Scientist: How does an antibody grip a site where lysines and an arginine crowd around hydrophobic side chains? That is the problem posed by the UPF0735 ACT domain-containing protein SAMN02744037_01805, from Tepidibacter.

The target sequence is: MTKKVFYLIDEEVVPEIYKKVVEVKKILSSGKVSQVTEAVKVIGISRGAFYKYKDYVFLSTNDQLGHIVTLSFFLDHTKGVLSGVLNKVADLGGNIITINQNIPIDEVASLTLTIDTKDMKVSIDELIQEVKKLKGVCSLEILSRK

The starting antibody Fv is: VH: EVQLQESGAELMKPGASVKISCKATGYTFTESYMEWIKQRPGHSLEWIGEIDLGDGETYYNEKVKGKVTFTADASSNTAYMQLSSLTSEDSAVYYCARINNGVWYWGQGTTLTVSS VL: DIELTQSPATLSVTPGDSVSLSCRASQSVNNFLHWYQQKSHESPRLLIKYADELLSGIPSRFSGSGSGTDFTLSINSVETEDFGVYFCQQFGSSKTTFGGGTKLDIK

Co-folded model of the target and the binder:
């Protein structure tokens, strides 16, 4: 059996019929109407068009697009190093979800950040380069991207 | 943009038949419905029915069953409403309309006058 | 059929007055209700979609409220161009219906 392959498409270029199919699904899931025949008439697409696409077209949220990045650092355990990293990430538009720092060993601490990159002003690669320039950042790597 | 252009005014005698057209532009004709609405002078709007432009299925208000027939021609992007056995009660403005995300877009209206 | 009852049938006002027009449904239509303005010899003009969403290009003095069975169209500081008939439409069932209209007279 062939596995289904899905594409991610920006809504600005999605054909209008696919957007309407998603709107019909939203109305049905809201419980405002219970019948497909009612929902398609509210939105204004033919029932045939809805059934043609309903099993092929889905709404994907930004959280489902792999915008969640986990970074691992080794930092000098000195005044201002951690806050400098956090401030730089925030300045570049990264939304910090979690922060995990271990007890320092030999004046070096490990740090794990999980960042929502949805609203970032720059690419993740650019963010990594900017953070690596900060004093006290010994190493940095991407652990995961979801 | 959606645009609906209806056929011109009709002056008809009782007992005749008339066919009103509605040409649609600015959207994919076969992926939606065409709605038909009647408005007698001084009265509110009354839904006549609709045709699914994708498969040709028709749905009529029970009050007009047997009076009205909907058809469509996808090659010309045109929907039609035929009224038969005309009486003075059929004198009205007839609108076609298209629904896009719940918003109704209306034709300019076709005035039908049935007079002896 | 879902019956829409509009009140009042006629409303006479002086320009500058604020008014409210009522539309009541015989059963719930959620927010699937539109408001239209219709002038003599013209097709209906959509003002408010989905009970409370103002269409682009409609003056901000128009607003809508309500959900379920009771709906209100409000006009803040009526202008002479607002003369005409106002209809509500429900589209929350397979058979759309329209209210009887409220005539807004200037004076």
């Amino acid at each position: 059996m062939t596995k289904k392959v899905f594409y991610l498409i920006d809504e600005e270029v999605v054909p209008e019929i696919y957007k309407k199919v998603v709107e019909v699904k939203k109305i049905l899931s809201s419980g405002k109407v219970s019948q497909v025949t009612e929902a398609v008439k509210v939105i204004g697409i033919s029932r045939g068009a809805f059934y043609k696409y309903k099993d092929y077209v889905f709404l994907s949220t930004n959280d489902q697009l792999g915008h969640i990045v986990t970074l691992s650092f080794f930092l000098d355990h000195t005044k201002g190093v951690l806050s400098g990293v956090l401030n730089k990430v925030a300045d570049l538009g990264g939304n910090i979800i979690t922060i995990n720092q271990n007890i320092p060993i030999d004046e070096v601490a490990s740090l794990t950040l999980t960042i929502d990159t949805k609203d970032m002003k720059v690419s993740i690669d650019e963010l990594i380069q900017e953070v690596k320039k900060l004093k006290g950042v010994c190493s940095l790597e991407i652990l995961s991207r979801k | 943009e959606v645009q609906l252009q209806e056929s011109g005014a009709e002056l008809m005698k009782p007992g005749a038949s008339v066919k009103i057209s509605c040409k649609a532009t600015g959207y994919t004709f076969t992926e939606s419905y065409m709605e038909w609405i009647k408005q007698r002078p001084g009265h509110s709007l009354e839904w006549i029915g609709e045709i699914d432009l994708g498969d040709g299925e028709t749905y009529y208000n029970e009050k007009v069953k047997g009076k009205v027939t909907f058809t469509a021609d996808a090659s010309s992007n045109t929907a039609y409403m035929q009224l038969s056995s005309l009486t003075s009660e059929d004198s009205a403005v007839y609108y076609c309309a298209r629904i896009n995300n719940g918003v109704w877009y209306w034709g300019q209206g076709t005035t039908l006058t049935v007079s002896s | 059929d879902i019956e829409l009852t509009q009140s009042p049938a006629t409303l006479s006002v002086t320009p500058g007055d604020s008014v409210s027009l009522s539309c009541r449904a015989s059963q719930s239509v959620n927010n699937f209700l539109h408001w239209y303005q219709q002038k003599s010899h013209e097709s209906p003009r959509l003002l408010i979609k989905y009970a409370d969403e103002l269409l682009s290009g409609i003056p901000s003095r128009f607003s809508g409220s309500g959900s379920g069975t009771d709906f209100t169209l409000s006009i803040n500081s009526v202008e002479t161009e607002d003369f005409g008939v106002y209809f509500c439409q429900q589209f929350g069932s397979s058979k759309t219906t329209f209210g009887g209209g409220t005539k807004l007279d200037i004076k």

Colleague: Every structure and binding outcome here is predicted, and none is measured. Numbering runs sequentially along each chain. Antibody residues are marked heavy or light, and all others are the target's.

Scientist: The first step puts histidine in place of heavy Tyr33 and aspartate in place of heavy Glu50. Would that beat the starting design?

Colleague: Most likely, by the prediction, so it becomes the incumbent, our best so far. Tyrosine lies against Lys41, Ile45 and Ser46; histidine stays on Lys41 and hydrogen-bonds to the Ile45 backbone. The shorter acid keeps its salt bridge to Lys41. The new hydrogen bond may help, but neither swap is isolated.

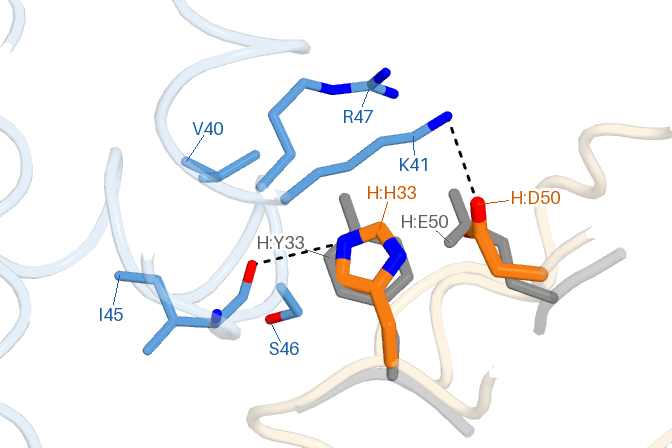
Heavy His33 and Asp50 near Lys41 and Ile45, with old side chains gray, new ones orange and target residues blue. Dashes in these pictures mark polar contacts in a single prediction; the text follows the consensus of the predictions, so the two can differ.

Scientist: Is binding enhanced by tryptophan in place of heavy Glu31, methionine in place of light Phe32 and tryptophan in place of light Ser94?

Colleague: No, it is predicted to diminish. The heavy tryptophan adds Ala49 to glutamate's contacts, and the light one gains a backbone hydrogen bond to Lys41. Methionine trades Lys32 and Val33 for Ile27 and Val42, while heavy Tyr59 leaves Lys41. These contacts reveal no clear culprit.

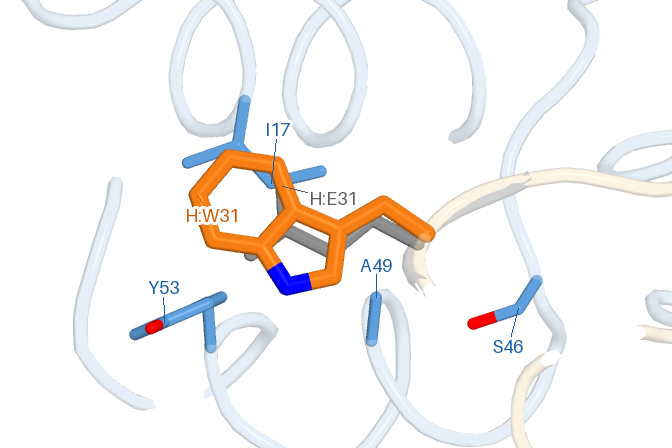
Tryptophan in place of heavy Glu31, near Ile17, Ser46 and Ala49.

Scientist: Should I order aspartate in place of heavy Asn101 with leucine in place of heavy Gly102?

Colleague: No, predicted binding drops sharply. The original pair makes backbone hydrogen bonds to Val42 and Ile43, whereas the variant cannot be placed reliably. Leucine may crowd that close approach, or Glu16 and Glu23 may repel aspartate.

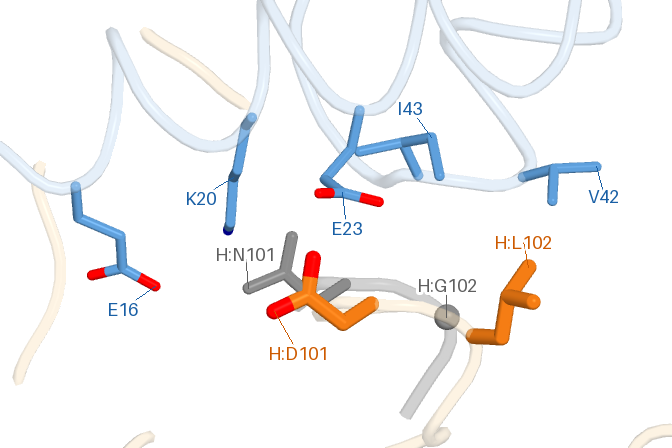
Heavy Asp101 and Leu102, with Glu16, Glu23, Val42 and Ile43.

Scientist: Does phenylalanine in place of heavy Asn101 bind more tightly?

Colleague: Yes, more tightly in the model, and it takes over as incumbent. The backbone bond to Ile43 survives, and the ring adds contact with Glu16, Lys19, Lys20 and Glu23. Charged residues have hydrocarbon stems, which probably give it a nonpolar bed.

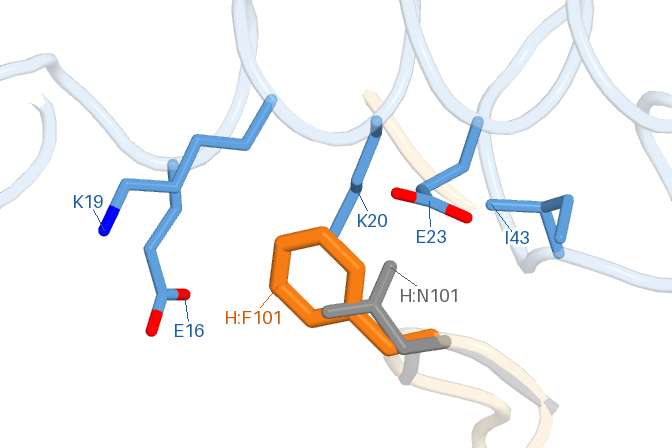
Phenylalanine in place of heavy Asn101, with Glu16, Lys19, Lys20 and Glu23.

Scientist: Does isoleucine in place of heavy Val103, with asparagine in place of light Ser93, improve or worsen binding?

Colleague: Neither; the prediction is neutral, so the incumbent stays. Neither heavy side chain engages the target, and asparagine merely grazes Glu38 as well as the Val42 that serine brushes.

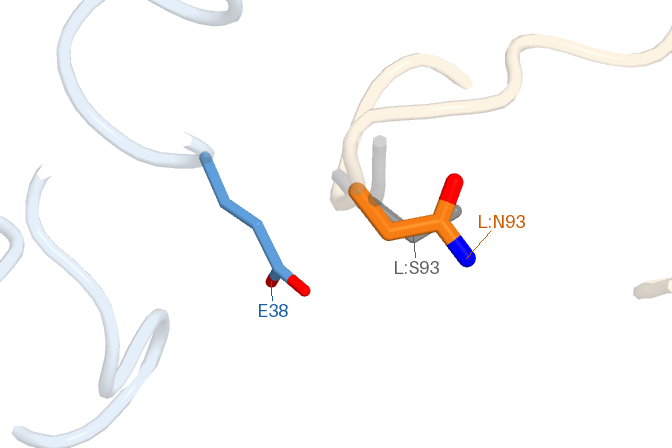
Asparagine in place of light Ser93, near Glu38.

Scientist: Suppose we build lysine in place of heavy Ser32, histidine in place of heavy Tyr59 and glutamate in place of heavy Gly102. Would it beat the incumbent?

Colleague: Probably not; it is predicted to fall far short. Serine skims Gly44 through Ser46, tyrosine meets Lys41 and glycine bonds to the Ile43 backbone, but the variant has no dependable binding position. Both sharp drops so far replace that glycine, suggesting little room there, though other swaps accompany it each time.

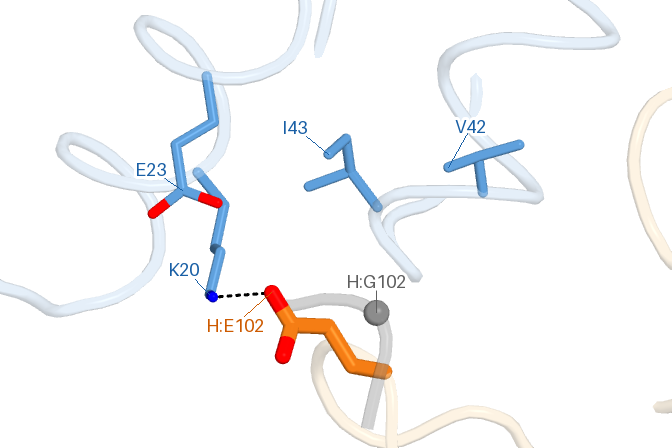
Glutamate in place of heavy Gly102, near Lys20, Val42 and Ile43.

Scientist: Is binding enhanced by tryptophan in place of heavy Phe101 and asparagine in place of light Phe32?

Colleague: No, computed binding is diminished. Tryptophan keeps phenylalanine's partners and adds a hydrogen bond to Glu16. Asparagine, however, gives up Ile27, Lys32 and Val33, and light Phe91 loses Val42. I suspect the small polar side chain, though the swaps come together.

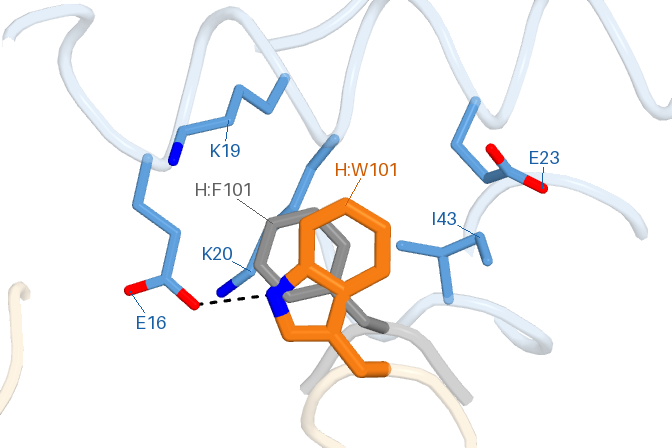
Tryptophan in place of heavy Phe101, with Glu16, Lys19, Lys20 and Glu23.

Scientist: I'm considering phenylalanine in place of heavy Tyr59. Better or worse?

Colleague: About the same, as modelled, so tyrosine stays. Contact with Lys41 fades to a graze, while heavy His33 picks up Val40. The hydroxyl appears dispensable.

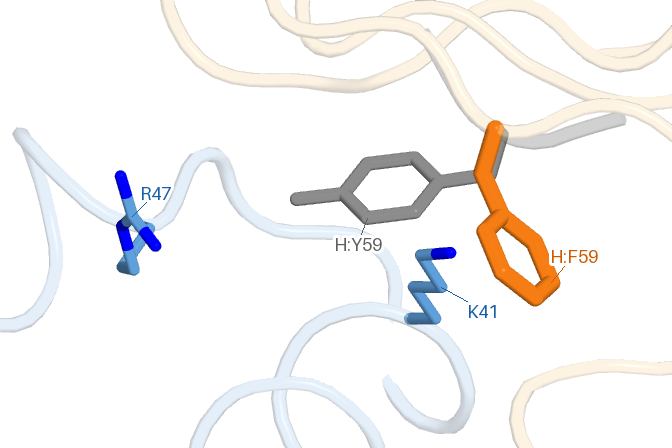
Phenylalanine in place of heavy Tyr59, near Lys41 and Arg47.

Scientist: Does valine in place of light Phe32 bind more tightly?

Colleague: No, less tightly in the prediction. The ring spans Ile27, Lys32 and Val33, whereas valine retains only Lys32. It is hydrophobic, but perhaps too short to reach a hydrophobic partner.

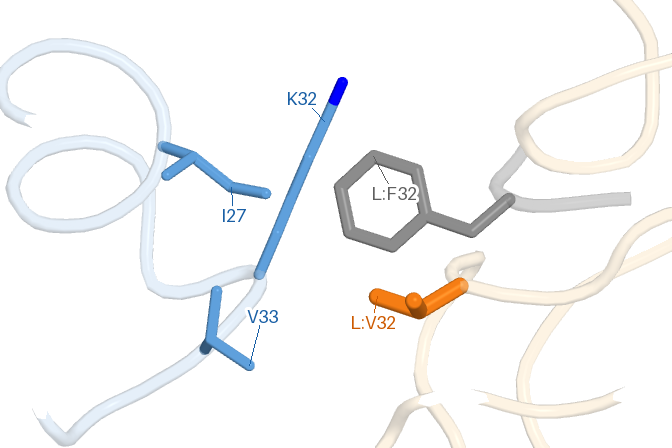
Valine in place of light Phe32, with Ile27, Lys32 and Val33.

Scientist: What about glutamine in place of heavy Glu31, serine in place of heavy Arg98 and asparagine in place of light Phe91?

Colleague: That greatly worsens predicted binding. Glutamine adds Ala49, asparagine still meets Val42, and serine removes a positive charge near Lys20. But heavy Asn100 loses its hydrogen bond to Lys20, and heavy Phe101 slips from Lys19 and Glu23 toward Ile17. The arginine might support that loop despite the repulsion, or Val42 might need a nonpolar neighbor.

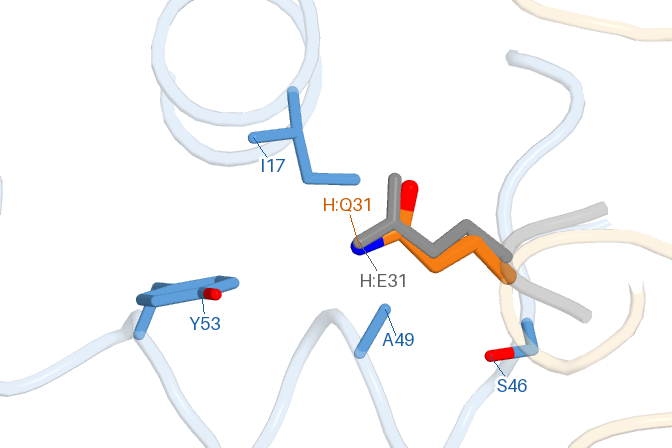
Glutamine in place of heavy Glu31, near Ile17, Ser46 and Ala49.

Scientist: Would serine in place of heavy Thr30 beat the incumbent?

Colleague: Probably not; they are predicted to be even. A backbone hydrogen bond to Ser46 dwindles to a faint touch, so it seems to matter little. Threonine stays.

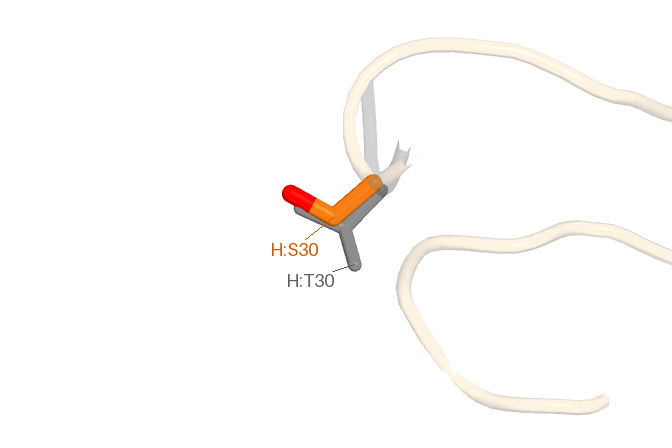
Serine in place of heavy Thr30, with no target residue near enough to draw.

Scientist: Is binding enhanced by alanine in place of heavy Leu53 and asparagine in place of light Ser93?

Colleague: No, the model leaves it essentially unaltered, and neither is kept. Leucine and alanine both lack a lasting target contact, and asparagine again only skims Glu38 and Val42.

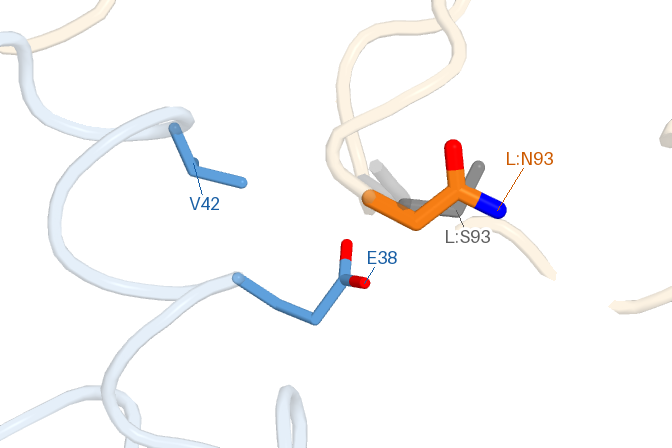
Asparagine in place of light Ser93, near Glu38 and Val42.

Scientist: Is it worth ordering tryptophan in place of both heavy Asp52 and heavy Asp55, with valine in place of light Gly92?

Colleague: No, expected binding drops steeply. Heavy Asp52 hydrogen-bonds to the Arg47 backbone, and heavy Asp55 pairs with its charge. The tryptophans forfeit both, resting on Val40, Ser46 and Gly48, while valine, like glycine, makes only glancing contact. Bulk seems a poor substitute for those polar bonds.

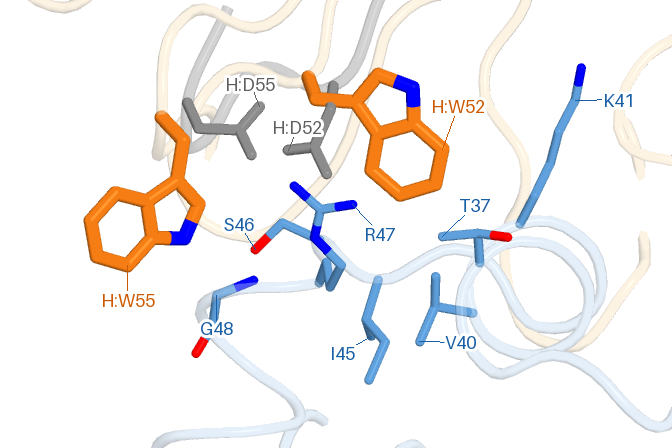
Heavy Trp52 and Trp55, with Val40, Ser46, Arg47 and Gly48.

Scientist: Does glycine in place of heavy Asp50, with leucine in place of heavy Gly54, bind more tightly?

Colleague: No, just as tightly by prediction, so the incumbent holds. Glycine abandons the Lys41 salt bridge, while leucine turns a brush with Ser46 into packing against Ser46 and Gly48. Either the effects cancel or both are small.

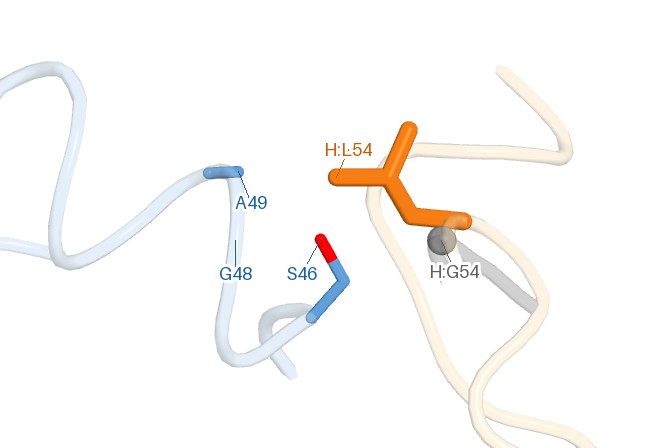
Leucine in place of heavy Gly54, near Ser46 and Gly48.

Scientist: Take glutamate in place of heavy Asp55, isoleucine in place of light Phe32 and valine in place of light Lys95. Does that improve or worsen binding?

Colleague: It improves predicted binding, and all three enter the incumbent. The longer acid keeps the Arg47 salt bridge, nestles against Arg47 and Gly48, and hydrogen-bonds to the Gly48 backbone. Isoleucine exchanges Ile27, Lys32 and Val33 for Val42, and neither lysine nor valine engages the target. Lys41 loses heavy His33 and heavy Tyr59 but gains a salt bridge from heavy Glu35. Glutamate's reach is a plausible cause, though the credit cannot be divided.

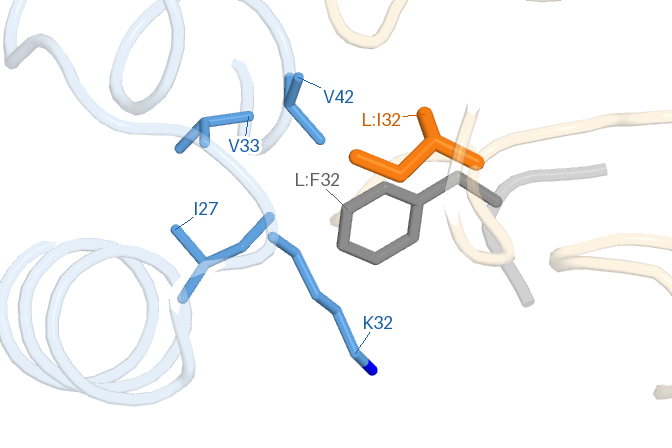
Isoleucine in place of light Phe32, with Ile27, Lys32, Val33 and Val42.

Scientist: Would isoleucine in place of heavy Val103, glutamate in place of light Leu55 and asparagine in place of light Ser93 beat the incumbent?

Colleague: Probably not; they come out even in the prediction. The first two positions stay off the target, and asparagine grazes Glu38, as serine does. Contacts around Lys41 reshuffle without evident benefit.

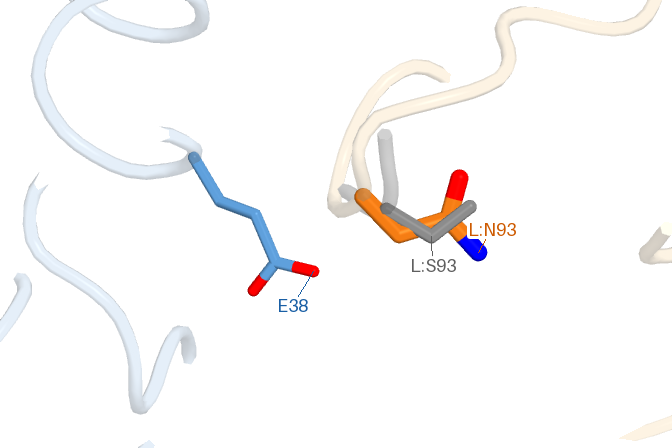
Asparagine in place of light Ser93, near Glu38.

Scientist: Which design comes out best overall?

Colleague: The incumbent, predicted to bind far better than the start, with a confidently modelled interface. It carries heavy His33, Asp50, Glu55 and Phe101, plus light Ile32 and Val95.

Its sequence is: VH: EVQLQESGAELMKPGASVKISCKATGYTFTESHMEWIKQRPGHSLEWIGDIDLGEGETYYNEKVKGKVTFTADASSNTAYMQLSSLTSEDSAVYYCARINFGVWYWGQGTTLTVSS VL: DIELTQSPATLSVTPGDSVSLSCRASQSVNNILHWYQQKSHESPRLLIKYADELLSGIPSRFSGSGSGTDFTLSINSVETEDFGVYFCQQFGSSVTTFGGGTKLDIK

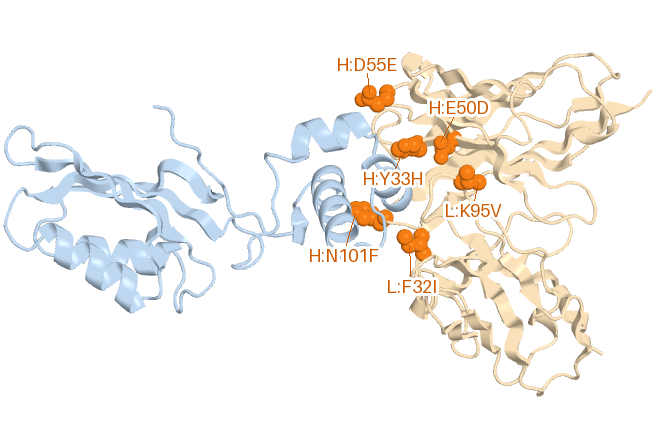
The final complex, with the target pale blue, the binder pale orange and the changed side chains as orange spheres.

Scientist: So what does this target want from a binder?

Colleague: The predictions favor an aromatic ring at heavy 101, lying across Glu16, Lys19, Lys20 and Glu23; phenylalanine there is the only gain traced to a single swap. Beside it they favor glycine at heavy 102, letting the loop bond to the target backbone around Val42 and Ile43. Arg47 appears to want acids at heavy 52, 55 and 57. Lys41 pairs with acids at heavy 35 and 50, although the latter may be replaceable. On the light chain, positions 32 and 91 suit sizeable hydrophobic side chains near Val42, while the asparagines at 30 and 31 hold Lys32.

They argue against valine or asparagine at light 32 and, less certainly because those swaps come in groups, against replacing heavy Gly102 or heavy Arg98, or trading the acids near Arg47 for bulky rings. Conservative swaps at the fringe change little.